# Designing a minibinder against Immunity protein 8

The target was Immunity protein 8 from Actinomycetes, and the binder was a 66-residue minibinder with two helices joined by a loop.

Target sequence: MHAEIRYLHTPDMEPDTYVPDDPDRFLFLVQMLAGPVGEPGEESFDFEVCTPGWLHQQVQQDGLRNGRHHVIVDTFDWPALQTYFQNLVATCTGADWNEVSAKLARYGRWEFEDYTPAPDKA

Starting binder: DRRERLLEPHERFKKRMRERFRATYELRKERFVELGGDASDYPEFQERNFEALEQRMKRRREERLQ

Computed backbone of the complex, before any changes:
Amino acid sequence: MHAEIRYLHTPDMEPDTYVPDDPDRFLFLVQMLAGPVGEPGEESFDFEVCTPGWLHQQVQQDGLRNGRHHVIVDTFDWPALQTYFQNLVATCTGADWNEVSAKLARYGRWEFEDYTPAPDKA
Amino acid sequence: DRRERLLEPHERFKKRMRERFRATYELRKERFVELGGDASDYPEFQERNFEALEQRMKRRREERLQ
């Protein structure tokens, strides 16, 4: 089974016109909506796209930062980012959607990753 | 559409996100249950995820102004 990208949301900017105020220090969200090829459905995987300079500033402020779900880039290059996401979904394959989504969740913040069932029903 | 093009990126995202989540609500709820969730918890789970995303977007905007 393979994933395909349904849509890439960029809530912080418009990729066609975006010019970072500081080319060495920026951050924006990409929400990737992906689902199984040839089947209905989609799930979200969120990525923090940032530069080393922005990440350095955050570490200086907070002491440390867990880098999970980050995509670290040298420059803003939307075609290169689109290629990255296409390659990611092409390599995250499996027997079913459970396996595929678990692999994608290694890289992006999956919409279901933090659910904790109520313990009184167990 | 021309009206949508005049919206800020954040507002365009919220509109598109609500439309897509509405269209895919039952499929997402089915996945939530498949993953061990209680179906009656799904509306609150989805709302908490949206609220958490809103907070991350707000923080990113504040950091860009620094």

The site on the target included strand residues such as His9, Leu27 and Leu33, acidic stretches at Pro11–Glu14 and Glu42–Asp46, and the aromatic residues Trp97, Trp110, Phe112 and Tyr115. All structures and binding outcomes here were computed, not measured. Each variant was made from, and compared with, the working design, meaning the best design up to that point.

## 1. Arg28Tyr/Glu63Tyr

The binder with Arg28Tyr/Glu63Tyr was predicted to underperform the starting design by a wide margin. In helix 1, Tyr28 kept arginine's hydrogen bond to the backbone of target Glu42, but lost the packing there and the salt bridges to Glu42 and Glu111. In helix 2, Tyr63 gained packing against target Trp54 and a hydrogen bond to Gln57. Lost charge pairing was a plausible cause, though neither edit was isolated. Both were dropped.

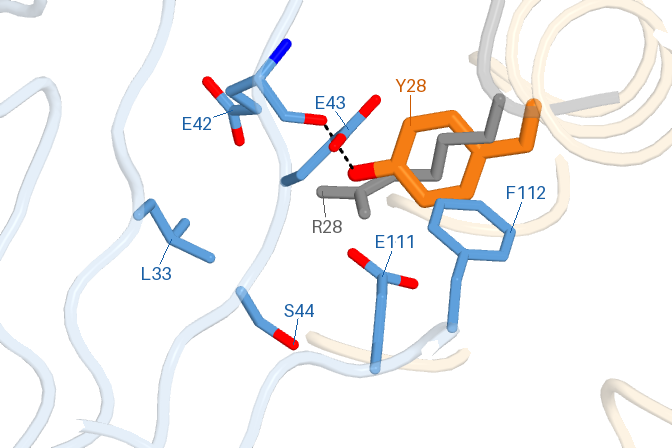
Arg28Tyr, with the old side chain in gray, the new one in orange, and target residues including Glu42 and Glu111 in blue. Dashes in these pictures mark polar contacts in a single prediction; the discussion ignores those that don't recur across predictions.

## 2. His10Asn

For the His10Asn variant, binding was expected to be on par with the working design's. In helix 1, His10 had made a backbone-to-backbone hydrogen bond with target Pro11, whereas Asn10 only grazed Pro11 and Asp12. The histidine ring apparently contributed little. The working design stayed as it was.

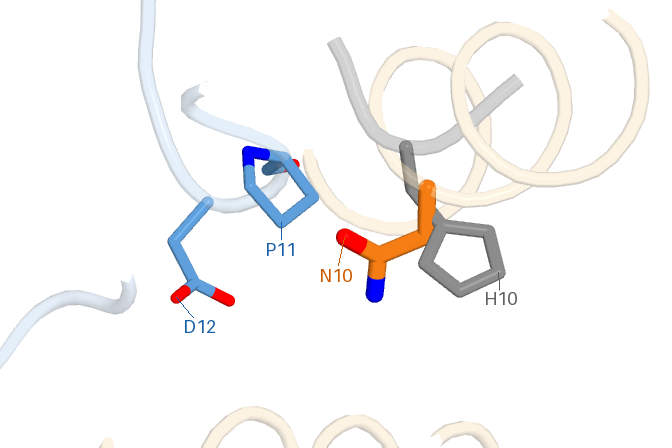
His10Asn beside target Pro11 and Asp12.

## 3. Leu27Val

Leu27Val gave an equivalent binder in the prediction and was not adopted. The binder's Leu27, in helix 1, had rested against target Pro40. The shorter valine only brushed target Gly41, while binder Phe21 gained packing on target Leu33. Either the Pro40 contact mattered little or the new packing offset its loss.

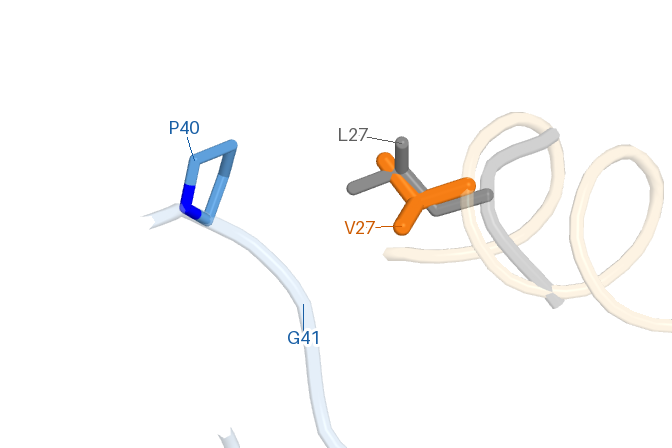
Leu27Val near target Pro40 and Gly41.

## 4. Gly37Gln

The binder with Gly37Gln was predicted to bind far less avidly and was discarded. Gly37, in the binder's loop, had scarcely touched target Tyr115. The variant could not be placed reliably on the target, so contacts offered no explanation. Glycine adopts backbone angles that other residues disfavor, and the loop may have needed that freedom.

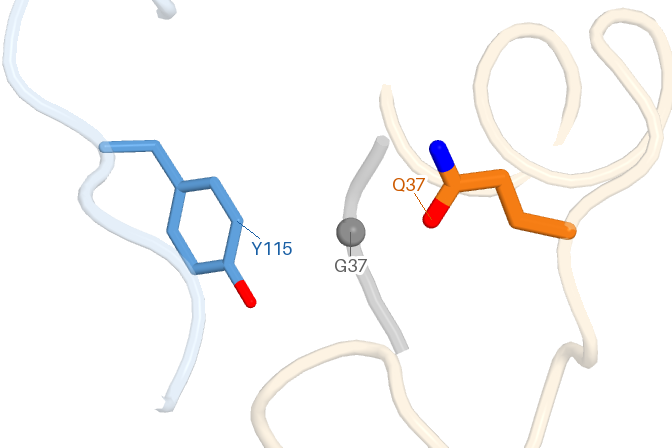
Gly37Gln near target Tyr115, with the variant laid onto the earlier design's pose.

## 5. Gly37Ile

With Gly37Ile, predicted binding moved downward. Isoleucine packed against target Tyr115, and binder Met17 gained packing on target His9 and Leu33, but binder Arg28 lost its hydrogen bond to the target's Glu42 backbone. A polar and a hydrophobic replacement had now both done harm, suggesting that loop shape mattered more than added contact. Gly37 stayed.

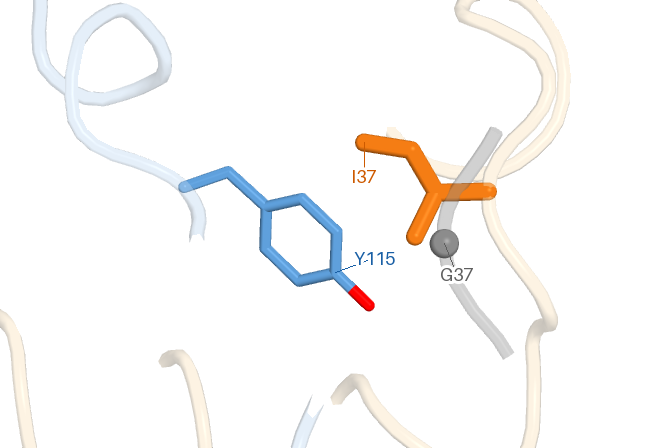
Gly37Ile beside target Tyr115.

## 6. Arg31Lys

All told, the Arg31Lys variant was computed to bind far more weakly and was rejected. From helix 1, Arg31 had packed against target Glu43, Trp97 and Phe112, formed a salt bridge with Glu43, and hydrogen-bonded to Asn98 and Ser101. The lysine variant yielded no dependable model of the complex. Since lysine kept the charge, the site probably required arginine's flat guanidinium group, which can lie against aromatic rings while donating hydrogen bonds in several directions.

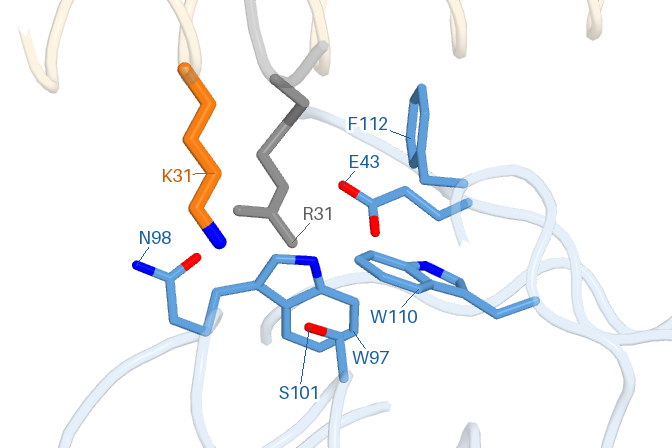
Arg31Lys, overlaid on the earlier pose, among target Glu43, Trp97, Asn98, Ser101 and Phe112.

## 7. His10Asn/Arg16Glu

The binder with His10Asn/Arg16Glu was predicted to outbind the working design, and both helix 1 edits were carried forward. Asn10 kept the backbone-to-backbone bond with target Pro11 and added a side-chain hydrogen bond to that backbone. Arg16 had only skimmed target Tyr7 and His9, and Glu16 made no lasting contact. Because His10Asn alone had been neutral, the gain presumably came from Arg16Glu or the combination; contacts at position 16 did not explain it.

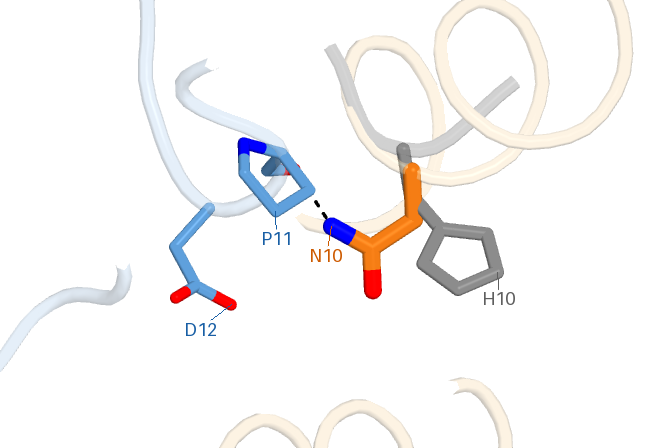
His10Asn in this variant, with target Pro11 and Asp12.

## 8. Met17Asn

For the Met17Asn variant, expected binding was level with the working design's. In helix 1, Met17 had made only glancing contact with target His9 and Gln31, while asparagine hydrogen-bonded to Gln31. A new hydrogen bond often just replaces one with water, which may explain the lack of gain. Methionine was retained.

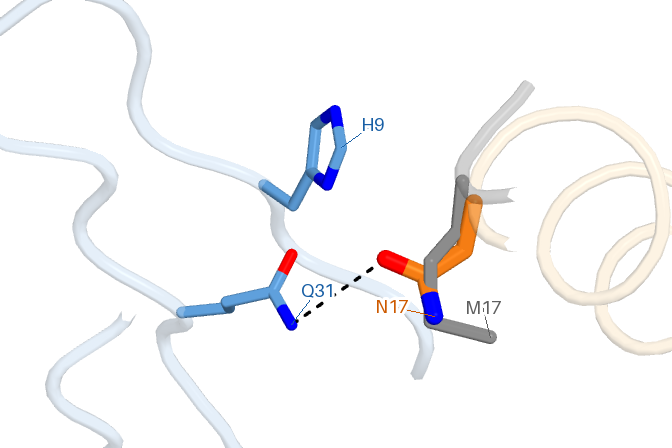
Met17Asn near target His9 and Gln31.

## 9. Arg2Leu/Arg20Met

Relative to the working design, Arg2Leu/Arg20Met made a much poorer predicted binder, and both helix 1 edits were dropped. Leu2 lost the salt bridge to target Asp21. Met20 still packed against target Leu33 but gave up the packing and salt bridge with Glu42, and binder Arg28 also stopped packing on that glutamate. Removing positive partners for acidic residues probably caused the decline, though the share of each edit was unknown.

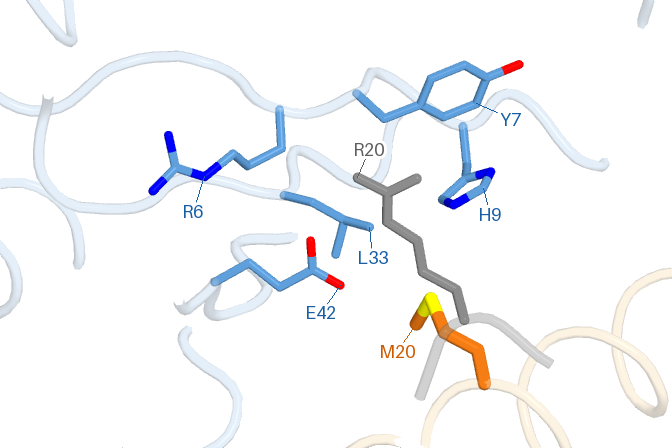
Arg20Met with target residues including Leu33 and Glu42.

## 10. Arg56Thr

The binder with Arg56Thr was expected to bind less avidly, so arginine stayed. In helix 2, Arg56 had formed a salt bridge with target Asp46 while lying close to the positive target Arg109. Threonine held no steady contact with the target. The salt bridge was apparently worth more than any relief from repulsion.

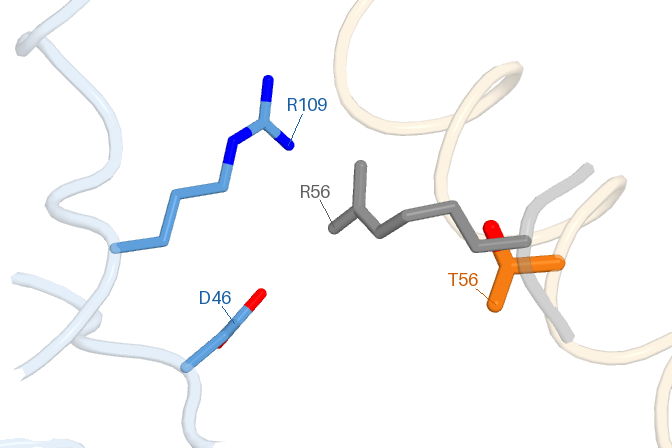
Arg56Thr near target Asp46 and Arg109.

## 11. Arg12Tyr

With Arg12Tyr, predicted binding fell. The edit removed a salt bridge from helix 1 to target Glu14, and tyrosine found no regular partner. Binder Glu16 gained a hydrogen bond to target His9 and binder Met17 packed against it, but these seemingly could not replace the charge pair. The edit was discarded.

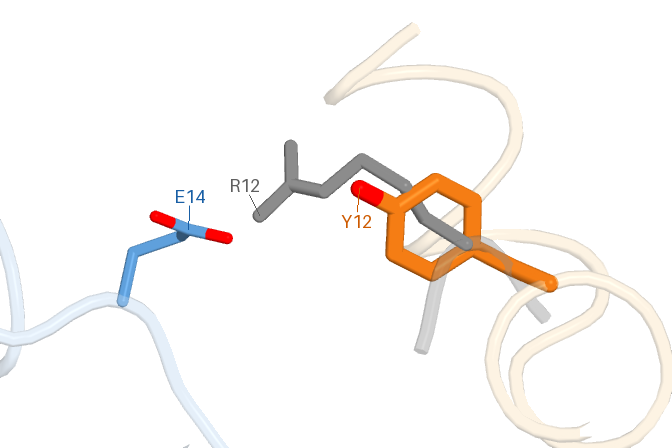
Arg12Tyr beside target Glu14.

## 12. Pro9Leu

Overall, the Pro9Leu variant was computed to bind more strongly and became the working design. In helix 1, Pro9 had packed against target Met13, and leucine extended that contact to Glu14. Elsewhere, binder Ser40 and Asp41 engaged target Lys121, and binder Arg64 hydrogen-bonded to the target's Leu27 backbone, while binder Asp38 lost a backbone hydrogen bond to target Tyr115. Broader packing may have helped, as may a more regular helix without proline.

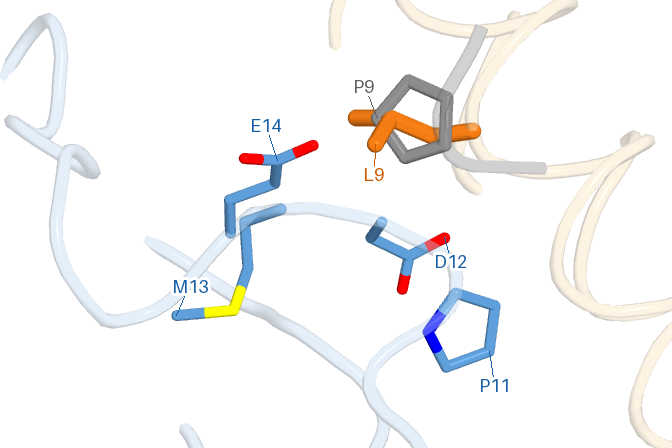
Pro9Leu alongside the target stretch from Pro11 to Glu14.

## 13. Phe45Tyr

The binder with Phe45Tyr matched the working design in predicted binding and was not kept. This helix 2 ring still packed against target Phe112 and Tyr115, and tyrosine added a hydrogen bond to the target's Glu111 backbone. Binder Ser40 and Asp41 lost their links to target Lys121, so gains and losses may have cancelled.

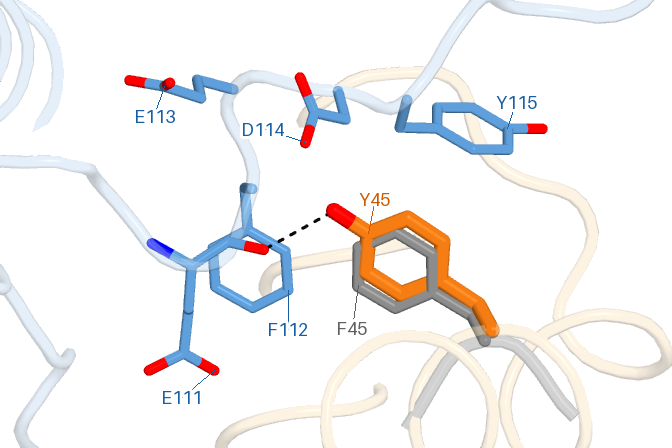
Phe45Tyr with target residues including Glu111, Phe112 and Tyr115.

## 14. Arg5Val/Phe45Trp

For the Arg5Val/Phe45Trp variant, expected binding was about unchanged, and neither edit was adopted. In helix 1, Val5 lost a salt bridge to target Glu14, while Trp45 kept the aromatic packing and also reached target Asp114. Binder Phe21 gained contact with target Glu111, but binder Ser40, Met57 and Arg60 lost contacts with target Lys121, Pro11 and Glu48, respectively. The edits could have been individually neutral or mutually offsetting.

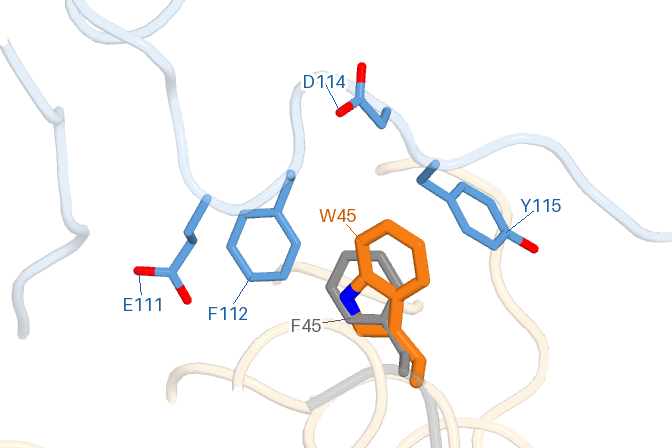
Phe45Trp near target Glu111, Phe112, Asp114 and Tyr115.

## 15. Arg20Lys/Arg31Gly

Arg20Lys/Arg31Gly made a far poorer binder in the prediction and was rejected. No trustworthy binding arrangement emerged. Arg20 had engaged target Leu33 and Glu42, and glycine removed the entire side chain that had contacted target Glu43, Trp97 and their neighbors. Given the Arg31Lys result, losing Arg31 could have sufficed; the effect of Arg20Lys alone was unknown.

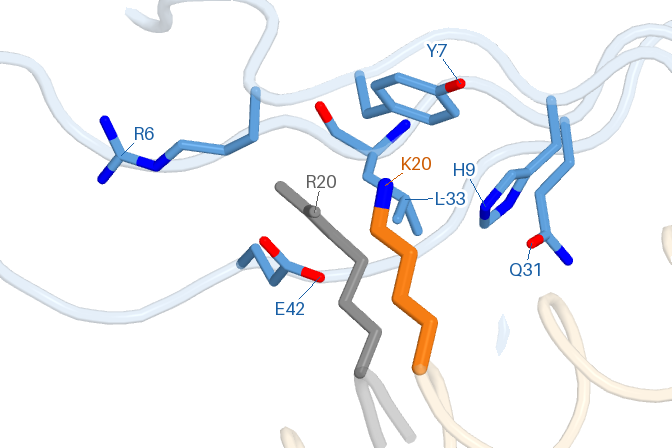
Arg20Lys, superimposed on the earlier pose, with target residues including Leu33 and Glu42.

## 16. Glu63Leu

The binder with Glu63Leu was predicted to bind about as avidly as the working design, which kept its glutamate. Near the end of helix 2, both side chains only brushed target Trp54 and Gln58, although binder Arg56 gained packing on target Arg109. Leucine probably buried too little surface to matter.

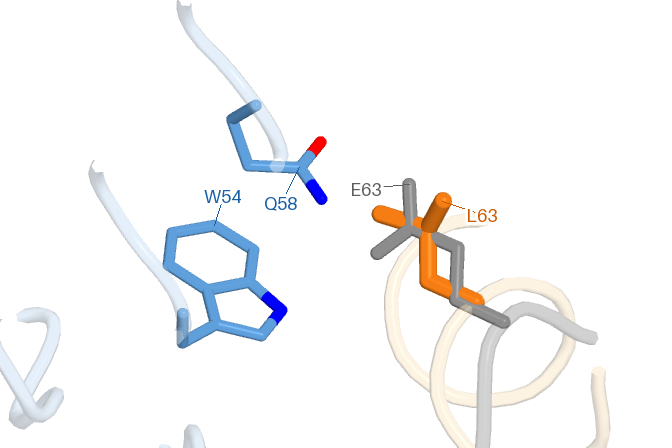
Glu63Leu near target Trp54 and Gln58.

## 17. Arg60Thr

With Arg60Thr, predicted binding moved upward, and the edit was kept. In helix 2, Arg60 had formed salt bridges with target Asp12 and Glu48 and packed against target Leu27 and Leu29. Threonine retained only the Leu27 contact. Binder Phe45 and Arg56 gained packing on target Glu111 and Arg109, respectively, while binder Ser40 lost its bond to target Lys121. The local contacts did not explain the gain; perhaps a smaller side chain let the helix settle better.

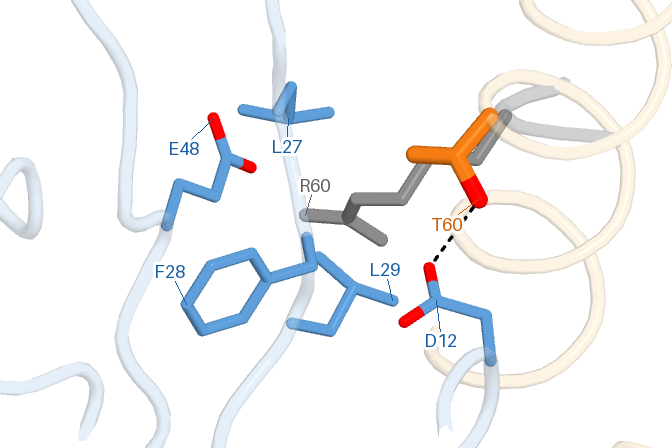
Arg60Thr with target residues including Asp12, Leu27, Leu29 and Glu48.

## The final design and the target's preferences

The best design carried Pro9Leu/His10Asn/Arg16Glu/Arg60Thr. It was predicted to bind far better than the start, with a confidently modelled interface.

Final sequence: DRRERLLELNERFKKEMRERFRATYELRKERFVELGGDASDYPEFQERNFEALEQRMKRTREERLQ

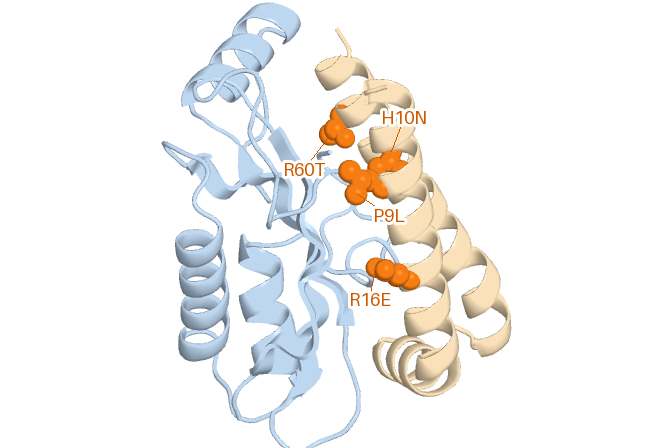
The whole final complex, with the target in pale blue, the binder in pale orange, and side chains that differ from the start as orange spheres.

The predictions favored binder arginines facing particular acidic target residues. The clearest case was Arg31 at target Glu43, where even lysine fell far short. Single edits also supported Arg12 at target Glu14 and Arg56 at target Asp46. Binder Arg20 and Arg28, around target Glu42, appeared important too, but were changed only alongside other edits.

Packing came from binder Phe13 against target His9, Pro11 and Gln31, and from binder Phe32, Leu35 and Phe45 around target Phe112. Of these, only position 45 was varied, and it tolerated other aromatic rings. Elsewhere on the binder, the predictions favored leucine over proline at 9, Asn10 together with Glu16, and compact threonine at 60, despite the salt bridges given up there.

They argued against replacing Gly37 in the binder's loop or removing the arginines at 12, 31 and 56, and urged caution at 20 and 28. An added hydrogen bond, as at binder positions 17 and 45, was not by itself enough to improve predicted binding.